Student: Which surface does the binder cover? The target is a bacterial PepSY domain-containing protein: MRTRAEVEELIQRLFQEIGYDAAELVQIKPKDGTWENALSYEITQKDGKRAKIYRRDLDDANEQGMKDALRGFK
The starting antibody Fv, with heavy (HC) and light (LC) chains each numbered sequentially, is: VH: EVQLVESGAEVKKPGSSVKVSCKASGGTSGRYNTTWVRQAPGQGLEWVGGFIALLDLPNYAQKFQGRVTITADESTSTAYMELTSLTSEDTAVYYCARGDEDDFGRFDPWGQGTLVTVSS VL: DIQLTQSPSSLSASVGDRVTITCQASQDIQDFLNWYQQKPGKAPNLLIYDARTLQTGVPSRFRGSGSGTDFTFTISSLQPEDIATYYCQQSQDIVLTFGQGTRLEIK

Predicted starting complex, target first:
Amino acid sequence: MRTRAEVEELIQRLFQEIGYDAAELVQIKPKDGTWENALSYEITQKDGKRAKIYRRDLDDANEQGMKDALRGFK
Amino acid sequence: EVQLVESGAEVKKPGSSVKVSCKASGGTSGRYNTTWVRQAPGQGLEWVGGFIALLDLPNYAQKFQGRVTITADESTSTAYMELTSLTSEDTAVYYCARGDEDDFGRFDPWGQGTLVTVSS
Amino acid sequence: DIQLTQSPSSLSASVGDRVTITCQASQDIQDFLNWYQQKPGKAPNLLIYDARTLQTGVPSRFRGSGSGTDFTFTISSLQPEDIATYYCQQSQDIVLTFGQGTRLEIK
């Protein structure tokens, strides 16, 4: 179980690890439920493009799942 | 419950401009995303542009870039859309709609629509 | 820009019928798809957002499904008041786009 700070930090770290600039993230929010129990998170980039990142992919550090969700960013 | 009331119908000549207002009432505080969508007679919905609160910037559909300006006056809770260099192809009903600050792609409620007729 | 193509462009159905409308996106938009209803002479009204979530106050006969590029809107049992044009709309990009609309009539 992760806090808001832990989820935000994890998303930002994985975003950078797959080759994206974490400074381009302007919003992260849970899509359903609380920060600790949501099944997915919505992220918004500076250019306004949005993606949904699944908790399962965060928990498993699934780089391919994150790349798939971020297809079309930048 | 927010209600959006738009300004009245307008008849314009080609080459002129129109400015449609969209006033919110029924009080919620905070920032909102506003969008403008038009519909020519017998046609579908066409997005014109909007204001993205998260980015603090307007954004316009490419075909309107350079002739549309979207603004807001927070003191009167009123958004505006101004379209310049009008042609008969701009004859349409212009709707405003609002969304919560954190969701710039979902809109509820909508204004009643403003008919703009462009004829010589 | 992300293009949305609805099918069919129009249809007629009887009260009580199951009605299905599809929307296809030109690229993967995950769940960032909404459905609107527009009755004659009225503003559009939001029915479904994020592909499948009903807006507050919308009857449960309306359903949305799909993700990625292929989306479906269903009315489980058509009612007379459902005469309208239905639009899909994507919101993954700040450049918003609508499908061309599907006009639904009661025969």
């Amino acid at each position: 179980m992760r806090t808001r700070a832990e989820v935000e930090e994890l998303i930002q770290r994985l975003f950078q690890e797959i080759g994206y600039d974490a400074a381009e993230l302007v919003q992260i929010k849970p899509k359903d439920g609380t920060w600790e129990n949501a099944l997915s998170y919505e992220i918004t980039q500076k250019d306004g493009k949005r993606a949904k990142i699944y908790r399962r992919d965060l928990d498993d550090a699934n780089e391919q799942g994150m790349k798939d969700a971020l297809r079309g960013f930048k | 419950e927010v209600q959006l009331v738009e300004s009245g119908a307008e008849v314009k000549k080609p080459g002129s401009s129109v400015k449609v207002s969209c006033k919110a009432s029924g009080g919620t505080s905070g920032r909102y995303n506003t969008t403008w969508v038009r519909q020519a007679p017998g046609q579908g919905l066409e997005w014109v542009g909007g204001f993205i609160a998260l980015l603090d910037l307007p954004n316009y559909a490419q075909k309107f870039q350079g002739r549309v300006t979207i603004t807001a006056d927070e003191s009167t809770s009123t958004a505006y859309m101004e379209l310049t260099s009008l042609t008969s192809e701009d004859t349409a009903v212009y709707y405003c709609a609002r969304g919560d600050e954190d969701d710039f792609g979902r809109f509820d409620p909508w204004g009643q629509g403003t008919l703009v007729t462009v004829s010589s | 820009d992300i293009q949305l193509t609805q099918s069919p462009s129009s249809l007629s159905a009887s009260v009580g019928d199951r009605v299905t409308i599809t929307c296809q996106a030109s690229q993967d938009i995950q769940d960032f798809l909404n459905w609107y209803q527009q009755k004659p002479g009225k503003a559009p009204n939001l029915l479904i957002y994020d592909a499948r979530t009903l807006q507050t106050g919308v009857p449960s006969r309306f359903r949305g499904s799909g993700s990625g590029t292929d989306f479906t809107f269903t009315i489980s049992s058509l009612q007379p008041e459902d005469i309208a044009t239905y639009y899909c709309q994507q919101s993954q990009d700040i450049v918003l786009t609508f499908g061309q609309g599907t006009r639904l009539e009661i025969k």

Tutor: It covers a lysine-rich set of strands and a loop. HC L54 rests on target V26, Q27 and T44, LC residues surround target R50, and aspartates from both chains meet positive charges. All structures and effects here are computed, with no experimental confirmation.

Student: What does HC G105S with LC F32V do?

Tutor: The predicted effect is strongly negative, and no reliable binding mode emerges. LC F32 lies against target E42, R50 and A51, and valine probably cannot span that patch. Serine also restricts the backbone where glycine grazes target R50.

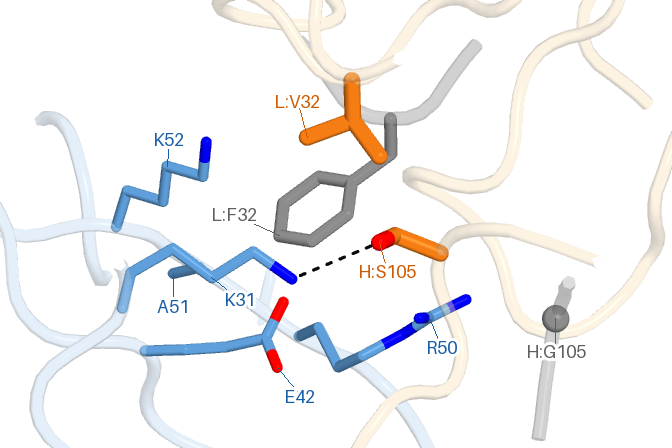
LC F32V and HC G105S near target E42, R50 and A51, with old side chains gray, new ones orange and target residues blue. Throughout, dashed lines are the polar contacts of just the one model drawn; some don't hold up in repeat predictions, and the text doesn't count them.

Student: And HC G99D with LC Q92R?

Tutor: The calculation favors this design, which becomes the running best. Arginine keeps glutamine's hydrogen bonds to the target R50 backbone and reaches a helix, bonding to the A69 backbone and touching G72. That reach may explain the gain, though HC D99, without lasting contacts, could contribute. Meanwhile, LC D50 switches from target K31 to K52, and HC D103 loses its salt bridge to R50.

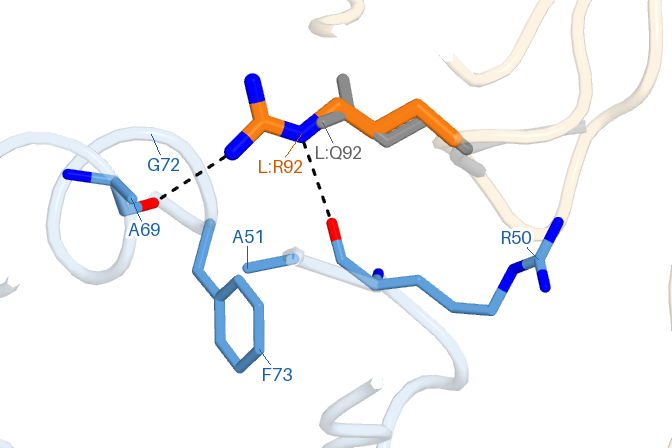
LC Q92R with target R50, A69 and G72.

Student: Building on that, LC D31L/R92E?

Tutor: It is heavily disfavored, with no dependable placement. Leucine cannot replace LC D31's hydrogen bond to target Y54, and glutamate cannot donate one to the A69 backbone.

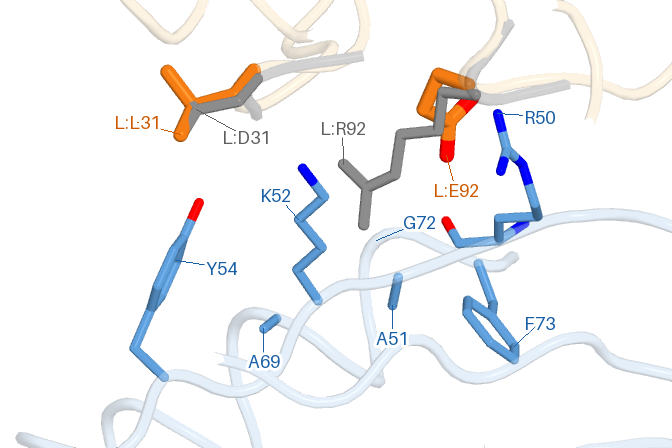
LC D31L/R92E overlaid on the earlier pose, with target R50, Y54 and A69.

Student: HC L55I/G105L with LC F32L/D93G?

Tutor: The effect is sharply negative, leaving the modelled complex uncertain. Glycine removes LC D93's salt bridge to target K49, LC F32 loses its ring, and isoleucine reshapes the side chain touching target V26. Any could matter.

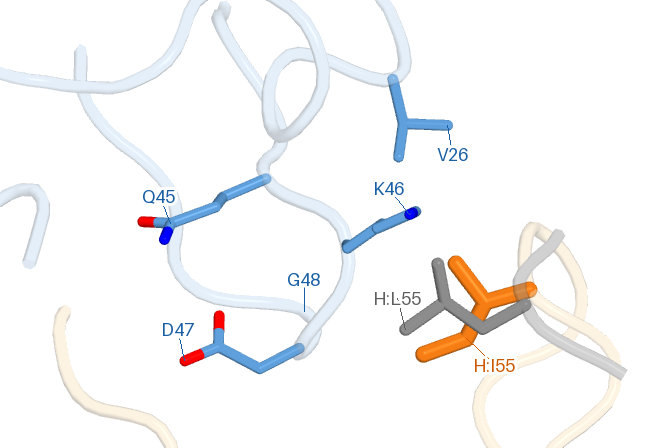
HC L55I beside target V26 and K46.

Student: What about HC D102L with LC Q30P?

Tutor: The calculation disfavors it. HC L102 keeps the backbone hydrogen bond to target K29 but stops packing there. LC P30 still touches target K52 but cannot bond to its backbone, and LC R92 lets go of the helix. Those lost hydrogen bonds may be the cost.

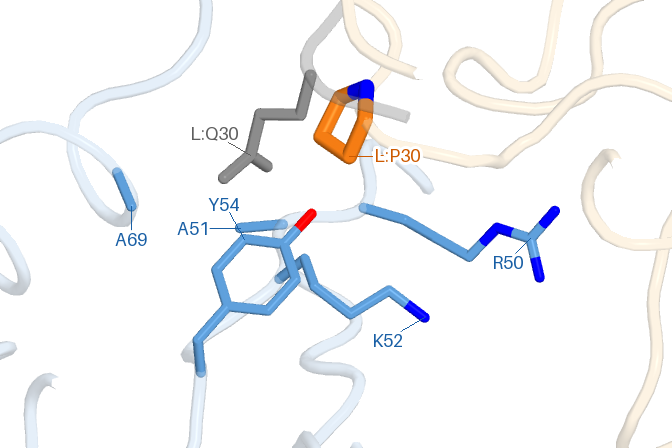
LC Q30P near target K52 and A69.

Student: HC F104M with LC D31Q/F32Y/D93R?

Tutor: A large negative effect is predicted, without a trustworthy pose. LC R93 would put positive charge by target K49, and LC D31Q removes an acid near K52. Charge is a plausible cause, but both aromatics flanking target R50 change too.

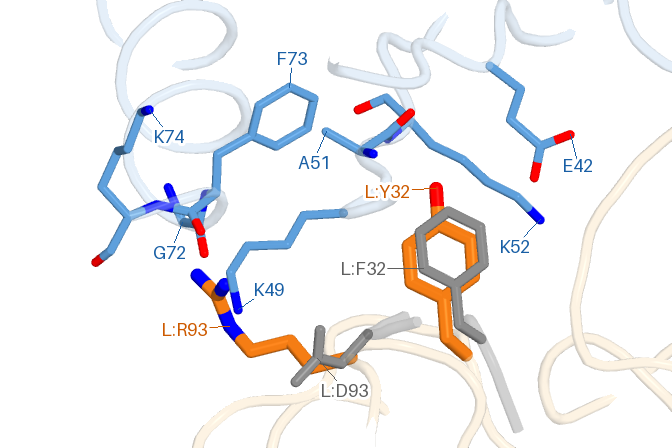
LC F32Y/D93R overlaid on the earlier pose, with target E42, K49 and K52.

Student: HC L54V/D56G/F104P with LC R92Y?

Tutor: This is strongly disfavored, and its position on the target is unresolved. Valine shortens HC L54's reach toward target V26, Q27 and T44, while tyrosine may not reproduce arginine's link to A69.

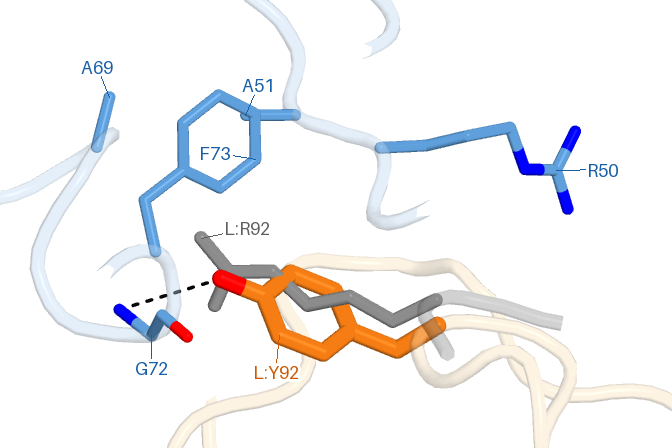
LC R92Y with target R50, A69 and G72.

Student: Suppose it is HC F104P/R106Y with LC S91D/R92Y?

Tutor: Again the effect is very negative, with no settled pose. Aspartate might seem suited to target R50, but LC S91 already hydrogen-bonds there and a larger group may not fit. The neighboring arginine is also lost, so the cause stays open.

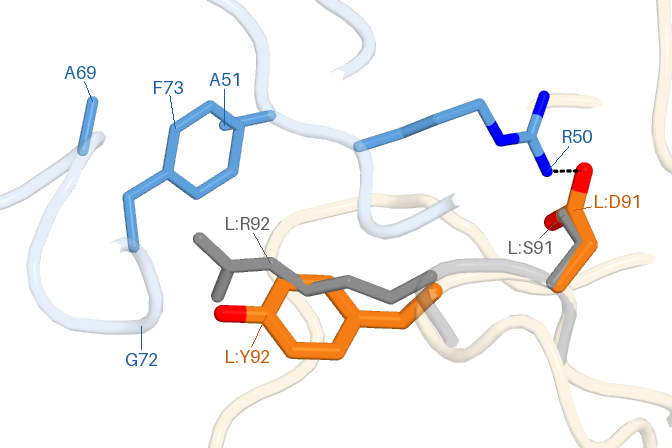
LC S91D/R92Y near target R50 and A69.

Student: HC F104Y with LC Q30N/R92Q/I94T?

Tutor: The calculation strongly disfavors it and cannot place it reliably. LC 92 returns to glutamine, which misses the helix in the starting design. Asparagine shortens the side chain bonding to target K52, and threonine brings polarity against G48.

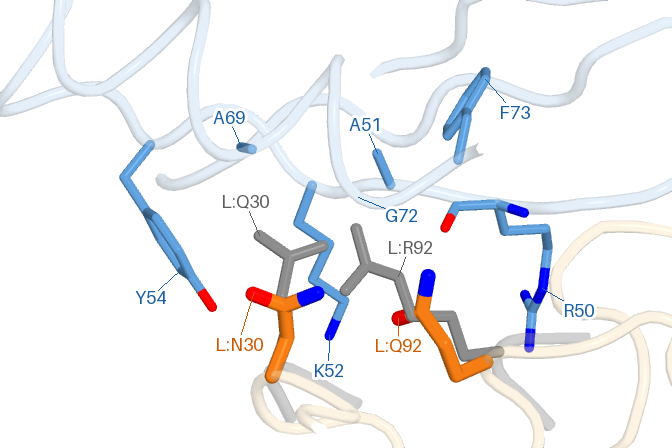
LC Q30N/R92Q overlaid on the earlier pose, with target K52 and A69.

Student: HC D100N/D102S/F104P with LC Q30N?

Tutor: The predicted effect is markedly negative, and the interface is undefined. HC loses acids from the loop beside target K29, perhaps weakening attraction to this basic face. LC N30 may also fall short of the K52 backbone.

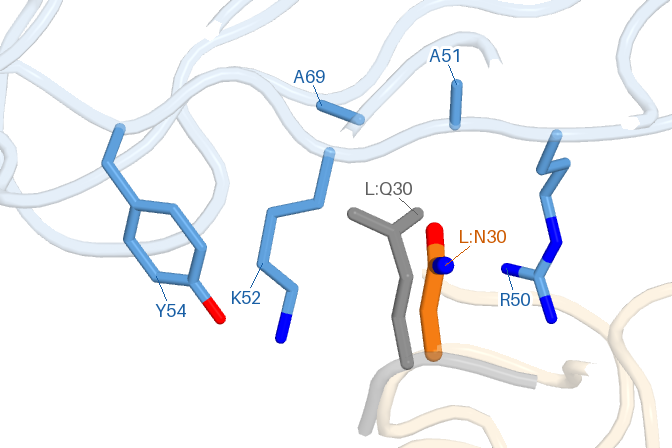
LC Q30N near target A51 and K52.

Student: HC F104Y with LC D31G/F32L/R92V?

Tutor: It is disfavored by a wide margin and has no convincing pose. The LC side chains all shrink, presumably giving up hydrogen bonds to target Y54 and A69 and ring packing over A51.

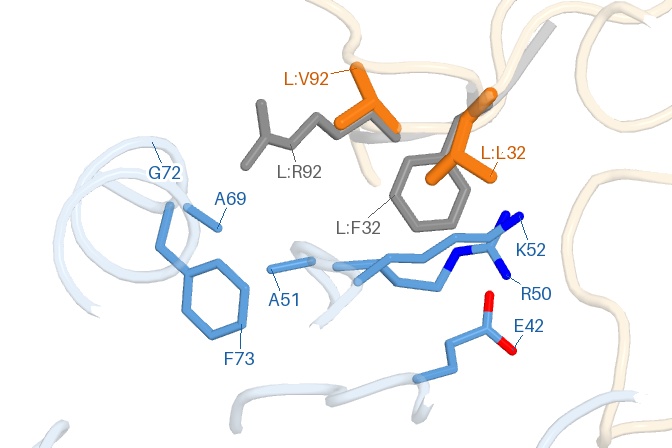
LC F32L/R92V overlaid on the earlier pose, with target R50, A51 and A69.

Student: LC Q30R/R92H?

Tutor: That has a large negative effect, with the docking left uncertain. LC R30 could repel target K52, and histidine is probably too short to reach A69.

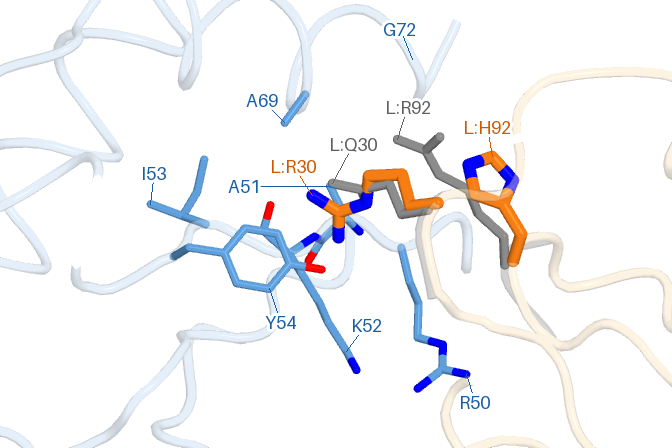
LC Q30R/R92H overlaid on the earlier pose, with target K52 and A69.

Student: HC L54Y/L55I with LC D50Y/I94M?

Tutor: The design is heavily disfavored and lacks a dependable pose. LC Y50 cannot keep aspartate's salt bridge to target K52, and HC Y54 may crowd the patch around target V26.

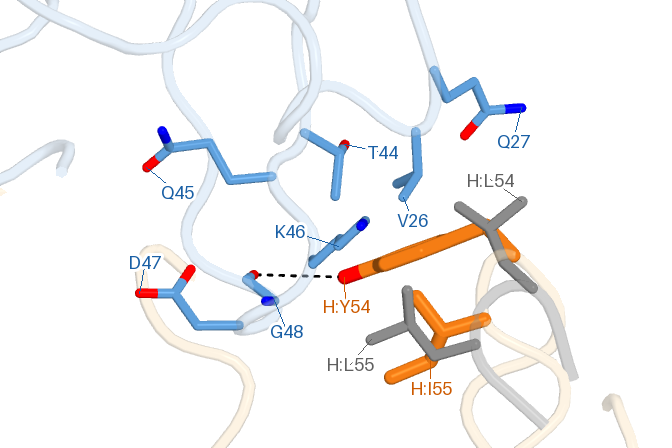
HC L54Y/L55I near target V26, Q27 and T44.

Student: HC L55I/D102P/F104R with LC Q30L?

Tutor: The effect is deeply negative, and no clear complex forms in the prediction. HC R104 would face target R50, like against like. HC P102 could distort the backbone that bonds to target K29, and LC L30 has no polar tip for K52.

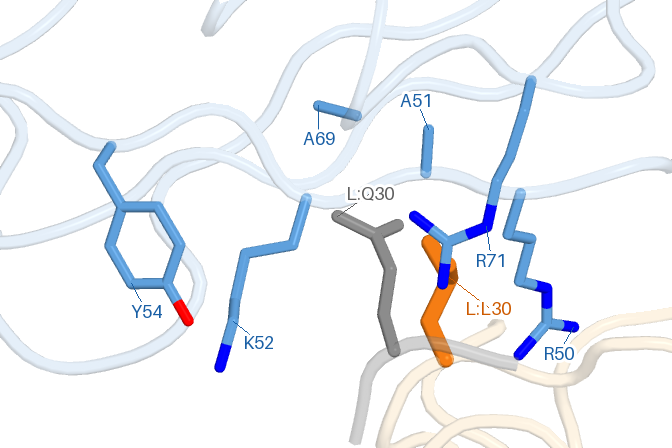
LC Q30L near target A51 and K52.

Student: HC D102L/G105S with LC F32T/R92I?

Tutor: Strongly disfavored, with no reliable placement. HC D102L retains a pose when paired with LC Q30P, which points toward the other mutations. Threonine offers little surface to target R50 and A51, and isoleucine's side chain cannot hydrogen-bond to A69.

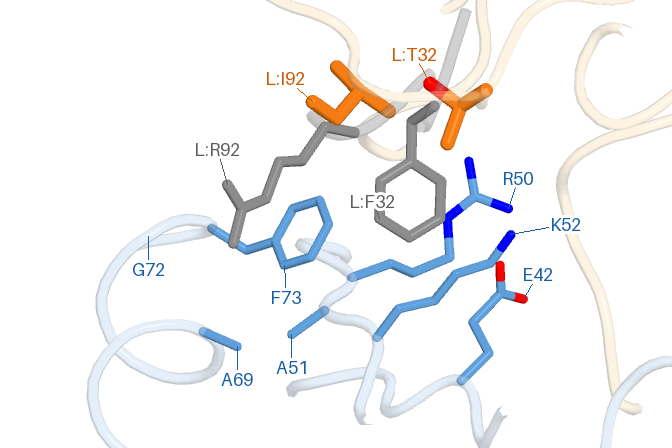
LC F32T/R92I with target R50, A51 and A69.

Student: HC L55V with LC F32Y/S91T/R92L?

Tutor: The predicted effect is steeply negative, and the pose is doubtful. All the LC mutations border target R50. An added hydroxyl or methyl may crowd it, while leucine forfeits arginine's polar reach.

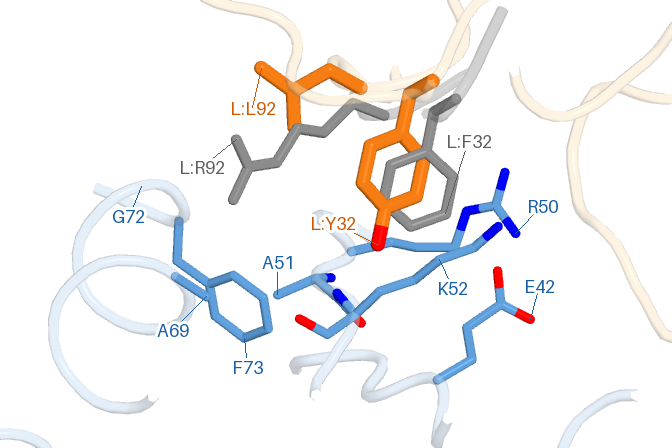
LC F32Y/R92L overlaid on the earlier pose, with target E42, R50 and A69.

Student: HC F104P/R106Y with LC I94P/L96E?

Tutor: The calculation strongly favors it, making it the running best. LC P94 touches target K49 as well as G48, where isoleucine meets only G48. HC P104 gives up packing on target R50 but keeps the backbone hydrogen bond. LC R92 gains target F73, and HC D103 forms a salt bridge with K31, though it also nears the like-charged E42.

HC Y106 and LC E96 make no lasting contact, but losing an arginine and adding an acid may suit this basic surface, and the prolines may stiffen their loops. No mutation is isolated. Since HC F104P/R106Y also appears in a disfavored design, its partners seem to matter.

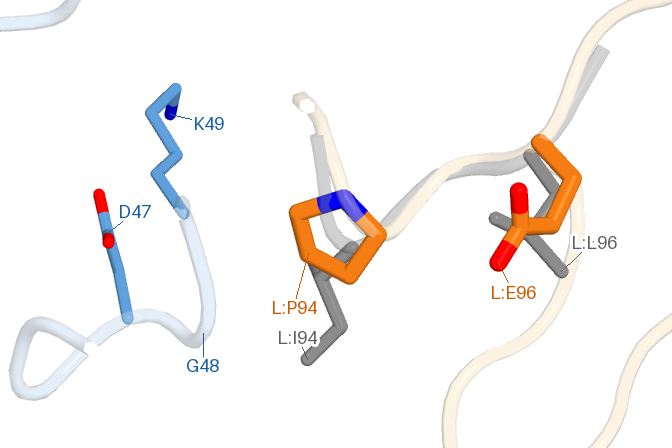
LC I94P/L96E near target G48 and K49.

Student: Which design is best overall?

Tutor: That one, carrying HC G99D/F104P/R106Y and LC Q92R/I94P/L96E. It is strongly favored over the start, and its predicted interface is moderately confident: VH: EVQLVESGAEVKKPGSSVKVSCKASGGTSGRYNTTWVRQAPGQGLEWVGGFIALLDLPNYAQKFQGRVTITADESTSTAYMELTSLTSEDTAVYYCARDDEDDPGYFDPWGQGTLVTVSS VL: DIQLTQSPSSLSASVGDRVTITCQASQDIQDFLNWYQQKPGKAPNLLIYDARTLQTGVPSRFRGSGSGTDFTFTISSLQPEDIATYYCQQSRDPVETFGQGTRLEIK

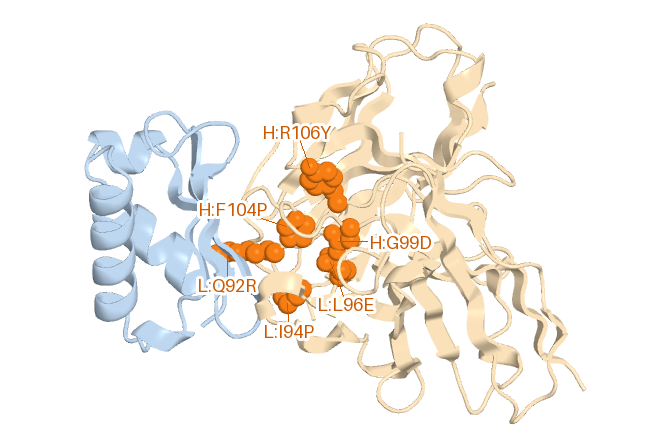
The final complex, target pale blue and binder pale orange, with side chains that differ from the start as orange spheres.

Student: What does this target want from a binder?

Tutor: The predictions favor hydrogen bonds around target R50, from LC S91, LC R92 and the HC 104 backbone, with arginine's long side chain reaching A69 and F73. They favor LC F32's ring over target E42 and R50 through K52, LC Q30's amide on the K52 backbone, and leucines at HC 54 and 55 on the V26 patch. Acids at LC 31, LC 50 and HC 103 meet target lysines, and prolines fit at HC 104 and LC 94.

They argue against replacing LC F32 or R92, removing those acids, or placing positive charge beside target K49, R50 or K52. Because every design combines mutations, each single-position preference remains an inference.